Biochemist: The target is the sulfur carrier protein ThiS from Pseudomonadota: MNISINGEAREFDAPLTLLDLINLLELKGKRIAIEQNGEIVPKSQHGTTFLNEGDVLEMVVAVGGG

The starting binder is an antibody Fv, numbered sequentially along each chain: VH: QVQLVQSGAEVKKPGSSVKVSCKASGYTSSGPGIHWVRQAPGQGLEWMGIITLISGATYYNQRFKGRVTITADESTSTAYMELSSLRSEDTAVYYCARRPYEGRGLLYWGQGTLVTVSS VL: DIVMTQTPLSLSVTPGQPASISCRSSQSLVGIDGKSNLHWYLQKPGQSPQLLIYKVSNRASGVPDRFSGSGSGTDFTLKISRVEAEDVGVYYCMQTLQNPLTFGQGTKLEIK

A model of the two together, with the target as the first chain:
Amino acid sequence: MNISINGEAREFDAPLTLLDLINLLELKGKRIAIEQNGEIVPKSQHGTTFLNEGDVLEMVVAVGGG
Amino acid sequence: QVQLVQSGAEVKKPGSSVKVSCKASGYTSSGPGIHWVRQAPGQGLEWMGIITLISGATYYNQRFKGRVTITADESTSTAYMELSSLRSEDTAVYYCARRPYEGRGLLYWGQGTLVTVSS
Amino acid sequence: DIVMTQTPLSLSVTPGQPASISCRSSQSLVGIDGKSNLHWYLQKPGQSPQLLIYKVSNRASGVPDRFSGSGSGTDFTLKISRVEAEDVGVYYCMQTLQNPLTFGQGTKLEIK
Repeated sequence: MNISINGEAREFDAPLTLLDLINLLELKGKRIAIEQNGEIVPKSQHGTTFLNEGDVLEMVVAVGGG
Repeated sequence: QVQLVQSGAEVKKPGSSVKVSCKASGYTSSGPGIHWVRQAPGQGLEWMGIITLISGATYYNQRFKGRVTITADESTSTAYMELSSLRSEDTAVYYCARRPYEGRGLLYWGQGTLVTVSS
Repeated sequence: DIVMTQTPLSLSVTPGQPASISCRSSQSLVGIDGKSNLHWYLQKPGQSPQLLIYKVSNRASGVPDRFSGSGSGTDFTLKISRVEAEDVGVYYCMQTLQNPLTFGQGTKLEIK
């Protein structure tokens, strides 16, 4: 599965949730704002929101930039 | 070092089920999925499905028509593949495998588990 | 499903000579990064498959530089510049663009 994160192409196994992605990027516990294809995804939905082929993510970390 | 250790060889009768285990060790959260691949004697590789260990989400190859069930026990870092309604054609070596999140292919492979289905 | 087709299915090579294996996909393997999601494996006799080349042309760790990959889109090639006895086995291409992941039929390499 190929997606874009902050303008960079990345490849991951599928199926994958936004929470899975946060863990893979070692961002768990950080304040993160996520837009998926131009729509904000609330934190409460990260564990149930799946990534799809070609998704465009914008992720902003409020603490300790990574 | 990532290591995948599978359960031992099994002999099964047609119509029964088999459950193969795959214990992952030495891994980080950077490789979330455990894939299952089989190989009949003298034949090629056939992808069966995947489970992601964090979410428990699965995807199954439709060729198996719902006969495959993949589960995981995150507390023991162990995945399981169960194949039901066994036929002689299901005689194969069953592998578990993982890849890094960097989009490489299946880099880490278990040693394989021979399942023999005979009447 | 993406069908992967390898040619030849069997190859007999004199040691020190080159070998070439072709893989074609039924549809483009190009991801949004512009790169093709095609990988090569070697299964030596009695062993699990091992990754040789990922994303067309990147050698996995410990793979000798006599192995190289090329191609894009739907047509891919694995080359061995000088075949050695340790290269014997079955070579597979595989795509990771979409589920189900699919392999080529395999190419058996033997030494003459």

How does it sit?

Structural biologist: All structures and binding effects here, however plausible, are computed rather than measured. Heavy-chain R99 forms salt bridges with target E11 and D13, while heavy-chain CDR2 lies against target P15, D20 and F50. Light-chain CDR1 meets the target strand around N2.

Biochemist: Does binding survive heavy-chain R99L intact?

Structural biologist: That replaces the arginine pairing with target E11 and D13. No, predicted binding weakens greatly. No reliable pose emerges, probably because leucine cannot compensate those acidic side chains.

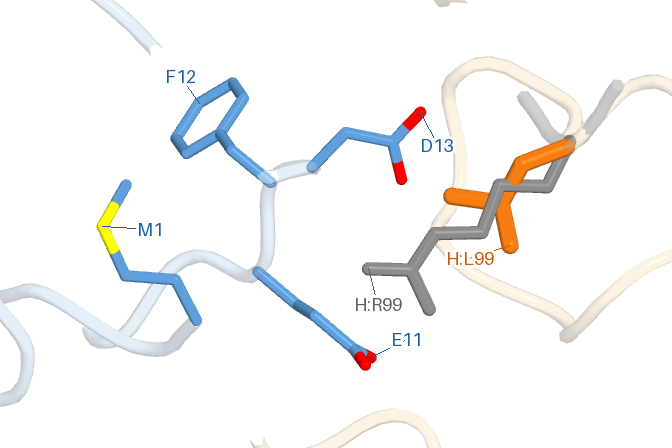
Heavy-chain R99L, old side chain gray and new orange, with target E11, F12 and D13 in blue. Each close-up shows one of several predicted models, with close polar atoms joined by dashes; only those that persist from model to model count as bonds in the text.

Biochemist: Would I regret ordering heavy-chain P32I with G103Y?

Structural biologist: The proline rests on target L24, and the glycine grazes target E11. Probably; predicted binding gets worse. The design cannot be placed confidently. Added bulk may be responsible, but neither change is isolated.

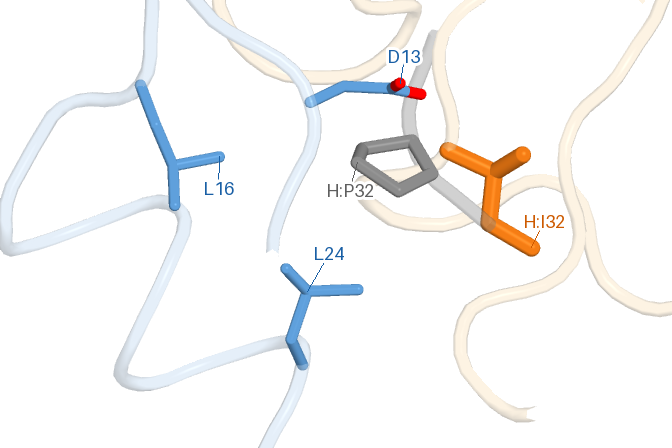
Heavy-chain P32I with target D13, L16 and L24.

Biochemist: True or false: heavy-chain A57Y with R99K strengthens binding.

Structural biologist: The alanine touches target P15 and F50; the arginine bridges target E11 and D13. True, predicted binding improves, making this the incumbent. Lysine keeps the salt bridges, and tyrosine also reaches target T17. Heavy-chain T52 gains a hydrogen bond to the target's P15 backbone, though heavy-chain S55 loses its backbone bond to target D20. Broader packing may help, but the changes' contributions are inseparable.

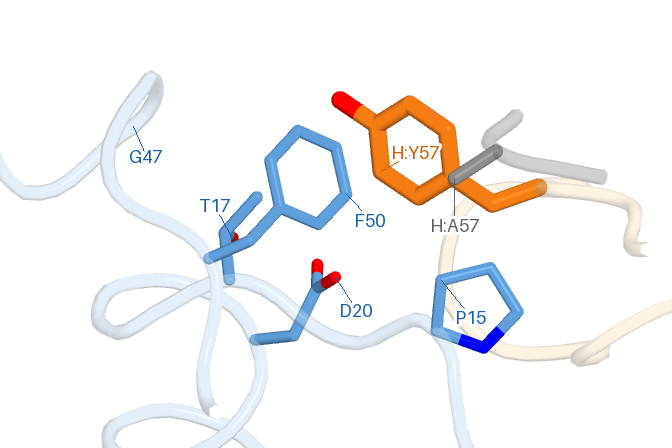
Heavy-chain A57Y with target P15, T17 and F50.

Biochemist: Is the incumbent improved by heavy-chain P100Y with light-chain L97Y?

Structural biologist: The proline has no lasting target contact; the leucine leans on target E53. It appears not; modelled binding worsens. The tyrosines add no partners, and heavy-chain Y101 leaves target F12 and D13 as its neighbours engage target E11. Losing proline may reshape that loop.

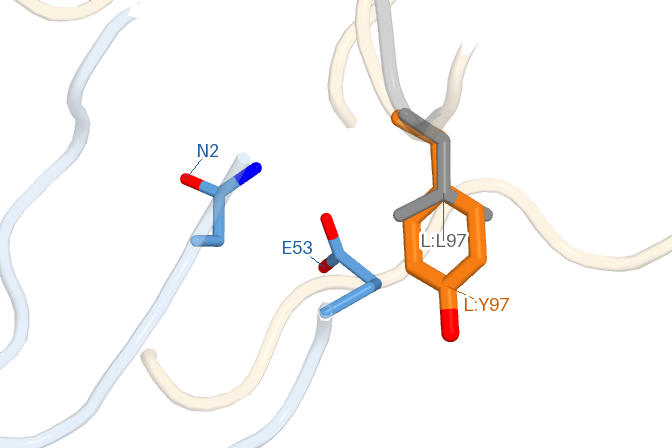
Light-chain L97Y with target N2 and E53.

Biochemist: What do heavy-chain S30R and light-chain G31S do to affinity?

Structural biologist: The original serine only brushes target L24, and the glycine target E53. They raise predicted affinity, and both carry forward. Arginine hydrogen-bonds to the target's N23 backbone and lies along L24 and E26, while the new serine meets target N2. Fuller contact at either site could explain it.

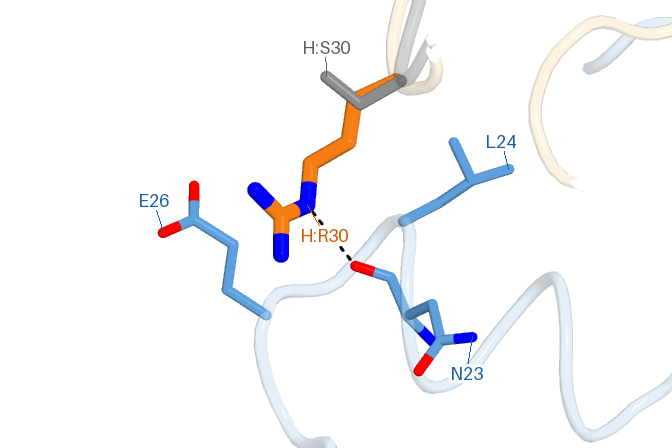
Heavy-chain S30R with target N23, L24 and E26.

Biochemist: Does heavy-chain L53P loosen the binder's hold?

Structural biologist: That leucine makes no consistent contact. No, the predicted hold becomes firmer, giving a new incumbent. Proline settles against target L24, heavy-chain S55 regains its backbone bond to target D20, and heavy-chain K99 bonds to the target's F12 backbone, although light-chain K55 loses its salt bridge to target E11. Proline plausibly stiffens the loop in a suitable shape.

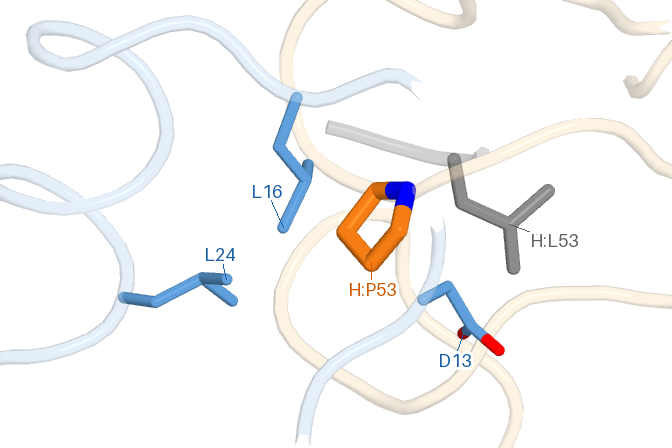
Heavy-chain L53P with target D13, L16 and L24.

Biochemist: Does binding survive light-chain L97R?

Structural biologist: The leucine sits against target E53. Yes, predicted binding is about the same, so the incumbent stays. Arginine keeps that packing and adds a salt bridge, whose benefit may be offset by the cost of shedding water.

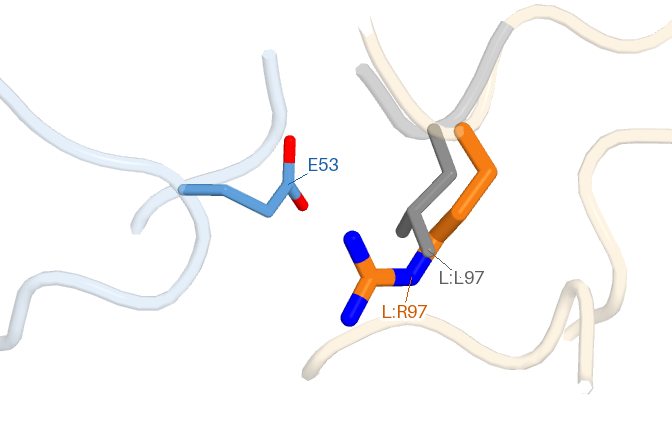
Light-chain L97R with target E53.

Biochemist: Is heavy-chain S55N a change I'd regret?

Structural biologist: The serine hydrogen-bonds to target D20 through backbone and side chain. Probably; predicted binding gets much worse. Asparagine bonds to the target's P15 backbone instead, the binder shifts, and heavy-chain T52 loses target D13 and P15. A small hydroxyl seems to fit best beside that aspartate.

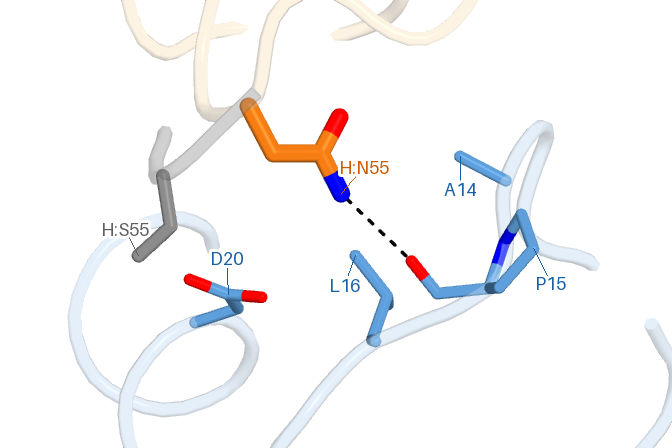
Heavy-chain S55N with target P15, L16 and D20.

Biochemist: True or false: heavy-chain Y57L with light-chain L97N tightens binding.

Structural biologist: The tyrosine covers target P15, T17 and F50; the light-chain leucine meets target E53. False; computed binding gets weaker. The new leucine trades target T17 for L16, and asparagine scarcely reaches target E53. Poorer packing at either position could be responsible.

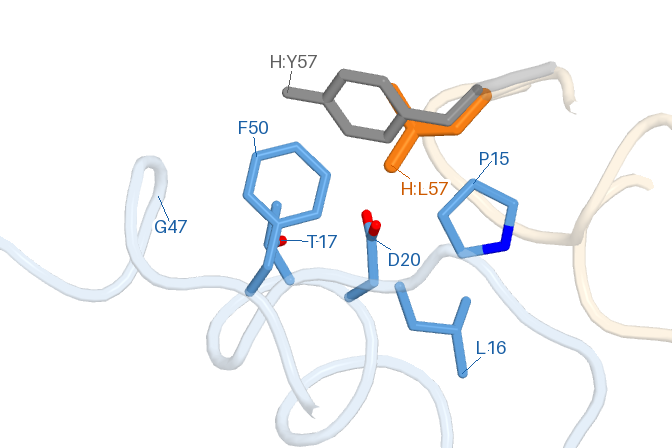
Heavy-chain Y57L with target P15, L16, T17 and F50.

Biochemist: Is the binder improved by heavy-chain Y101V with G103R?

Structural biologist: The tyrosine spans target E11, F12 and D13, hydrogen-bonding to the last; the glycine's backbone bonds to target E11. It appears not; predicted binding worsens. Valine just grazes target E11, and arginine finds no stable partner. The loop probably fits less closely along the target strand.

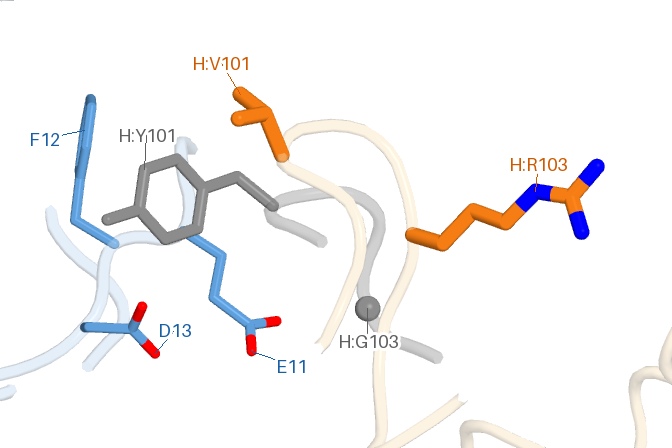
Heavy-chain Y101V and G103R with target E11, F12 and D13.

Biochemist: What happens to affinity with heavy-chain T52R and Y101F?

Structural biologist: The threonine nestles against target D13 through P15, bonding to the P15 backbone; the tyrosine covers target E11 through D13. Predicted affinity falls sharply, with no dependable pose. Arginine may crowd a snug site, while phenylalanine lacks tyrosine's hydrogen-bonding hydroxyl.

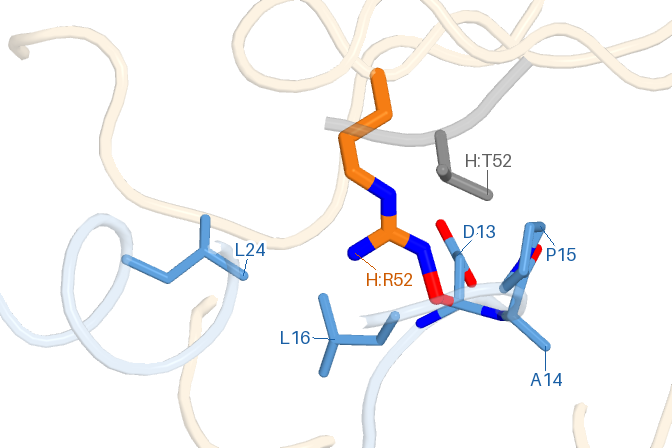
Heavy-chain T52R with target D13, A14 and P15.

Biochemist: Do heavy-chain K99H and light-chain T96W reduce the hold?

Structural biologist: The lysine engages target E11, D13 and the F12 backbone; the threonine skims target M1. Yes, the predicted hold is greatly reduced, and the binder's placement is uncertain. Shorter, mostly neutral histidine probably cannot replace lysine, though tryptophan's bulk could also interfere.

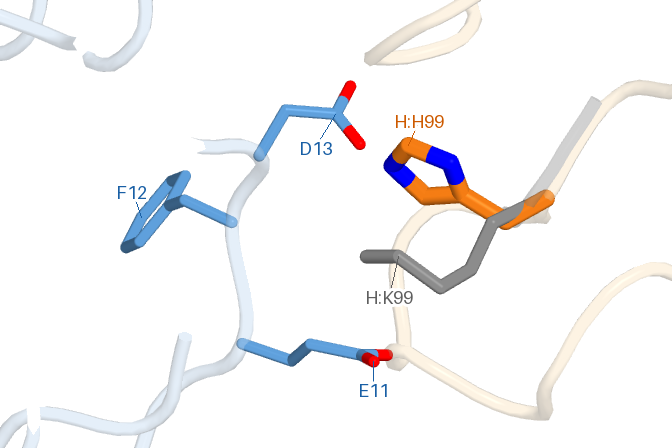
Heavy-chain K99H, laid onto the earlier design's pose, with target E11, F12 and D13.

Biochemist: Does binding come through heavy-chain S55F and Y101E intact?

Structural biologist: The serine bonds to target D20, and the tyrosine to target D13. No, modelled binding weakens severely. Phenylalanine touches target D20 without hydrogen bonding, and glutamate makes no sustained contact, perhaps repelled by the target's acidic strand.

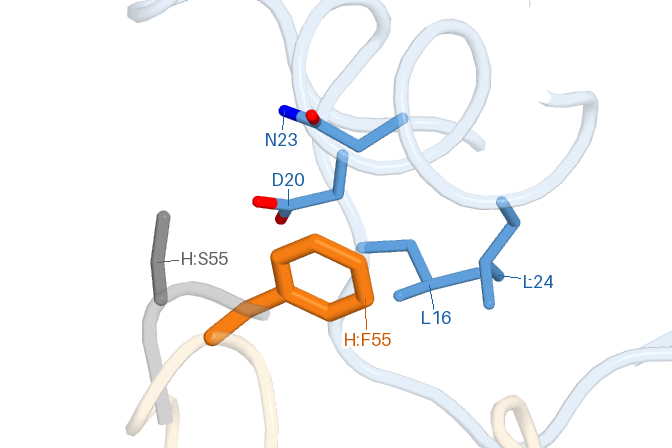
Heavy-chain S55F with target D20, N23 and L24.

Biochemist: Would I regret choosing heavy-chain P32H with Y101R?

Structural biologist: The proline now only brushes target D13, while the tyrosine lies across target E11 through D13. Probably; predicted binding gets worse. Histidine takes over that surface, arginine stays unengaged, and heavy-chain P53 loses target L24. Positive charge apparently does not replace the tyrosine's fit in this pairing.

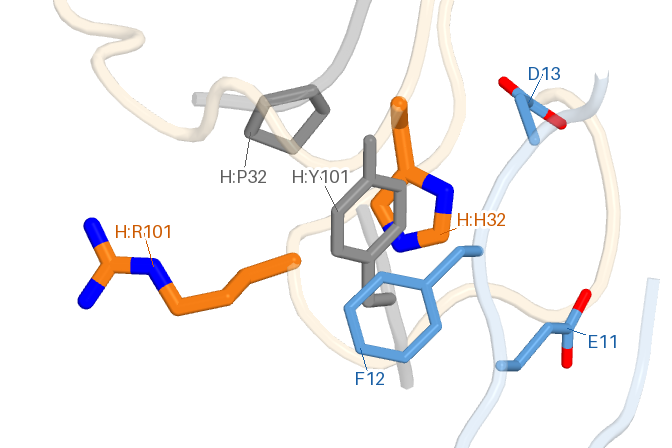
Heavy-chain Y101R and P32H with target E11, F12 and D13.

Biochemist: True or false: heavy-chain T52I with Y101E strengthens binding.

Structural biologist: The threonine bonds to the target's P15 backbone, and the tyrosine to target D13. False; predicted binding gets far weaker. Without a trustworthy pose, I can only infer that losing the hydroxyls and adding negative charge is costly.

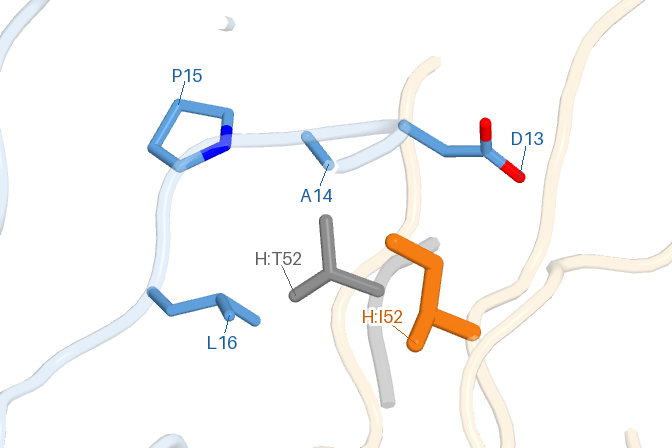
Heavy-chain T52I with target D13, A14 and P15.

Biochemist: Do heavy-chain Y101H and light-chain N37E improve the incumbent?

Structural biologist: The tyrosine rests on target E11 through D13; the asparagine hydrogen-bonds to target N2. It appears not; computed binding worsens greatly. The binder moves and histidine has no steady partner. Glutamate keeps the bond to target N2 but sits near target E11, where repulsion may contribute.

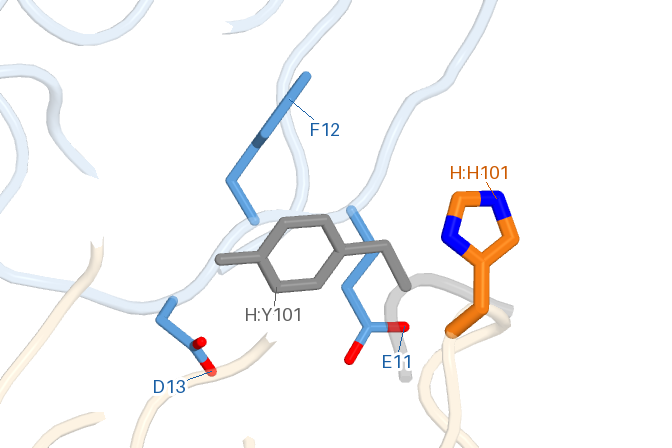
Heavy-chain Y101H with target E11, F12 and D13.

Biochemist: Which design ranks highest overall?

Structural biologist: The one carrying heavy-chain S30R, L53P, A57Y and R99K with light-chain G31S. Its interface is confidently modelled, and it is predicted to bind far better than the start: VH: QVQLVQSGAEVKKPGSSVKVSCKASGYTSRGPGIHWVRQAPGQGLEWMGIITPISGYTYYNQRFKGRVTITADESTSTAYMELSSLRSEDTAVYYCARKPYEGRGLLYWGQGTLVTVSS VL: DIVMTQTPLSLSVTPGQPASISCRSSQSLVSIDGKSNLHWYLQKPGQSPQLLIYKVSNRASGVPDRFSGSGSGTDFTLKISRVEAEDVGVYYCMQTLQNPLTFGQGTKLEIK

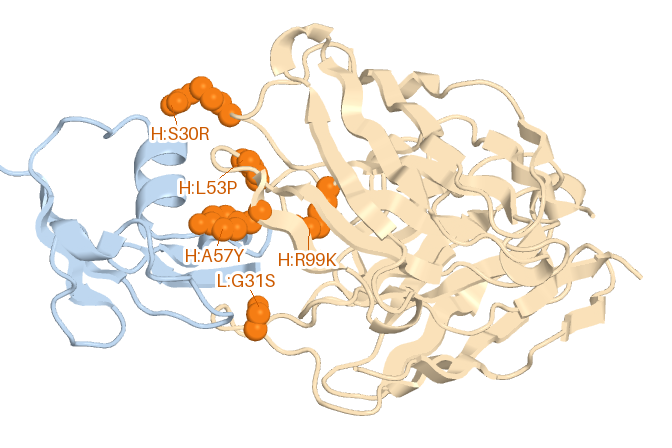
The whole final complex, with ThiS pale blue, the binder pale orange and side chains that differ from the start as orange spheres.

Biochemist: So what does this target want from a binder?

Structural biologist: Against target E11 through D13, the predictions favor lysine or arginine at heavy-chain 99 and tyrosine at heavy-chain 101, although that tyrosine is only ever replaced alongside another change. In heavy-chain CDR2, they favor small hydroxyl side chains at 52 and 55 for the target's P15 backbone and D20, proline at 53 against target L24, and tyrosine at 57 over target P15, T17 and F50. Heavy-chain R30 and light-chain S31 are favored as a pair, while light-chain 97 accepts leucine or arginine.

They argue against losing the charge at heavy-chain 99, enlarging heavy-chain 55 and, on evidence from paired changes, adding bulk at heavy-chain 52 or placing acidic side chains near target E11 and D13.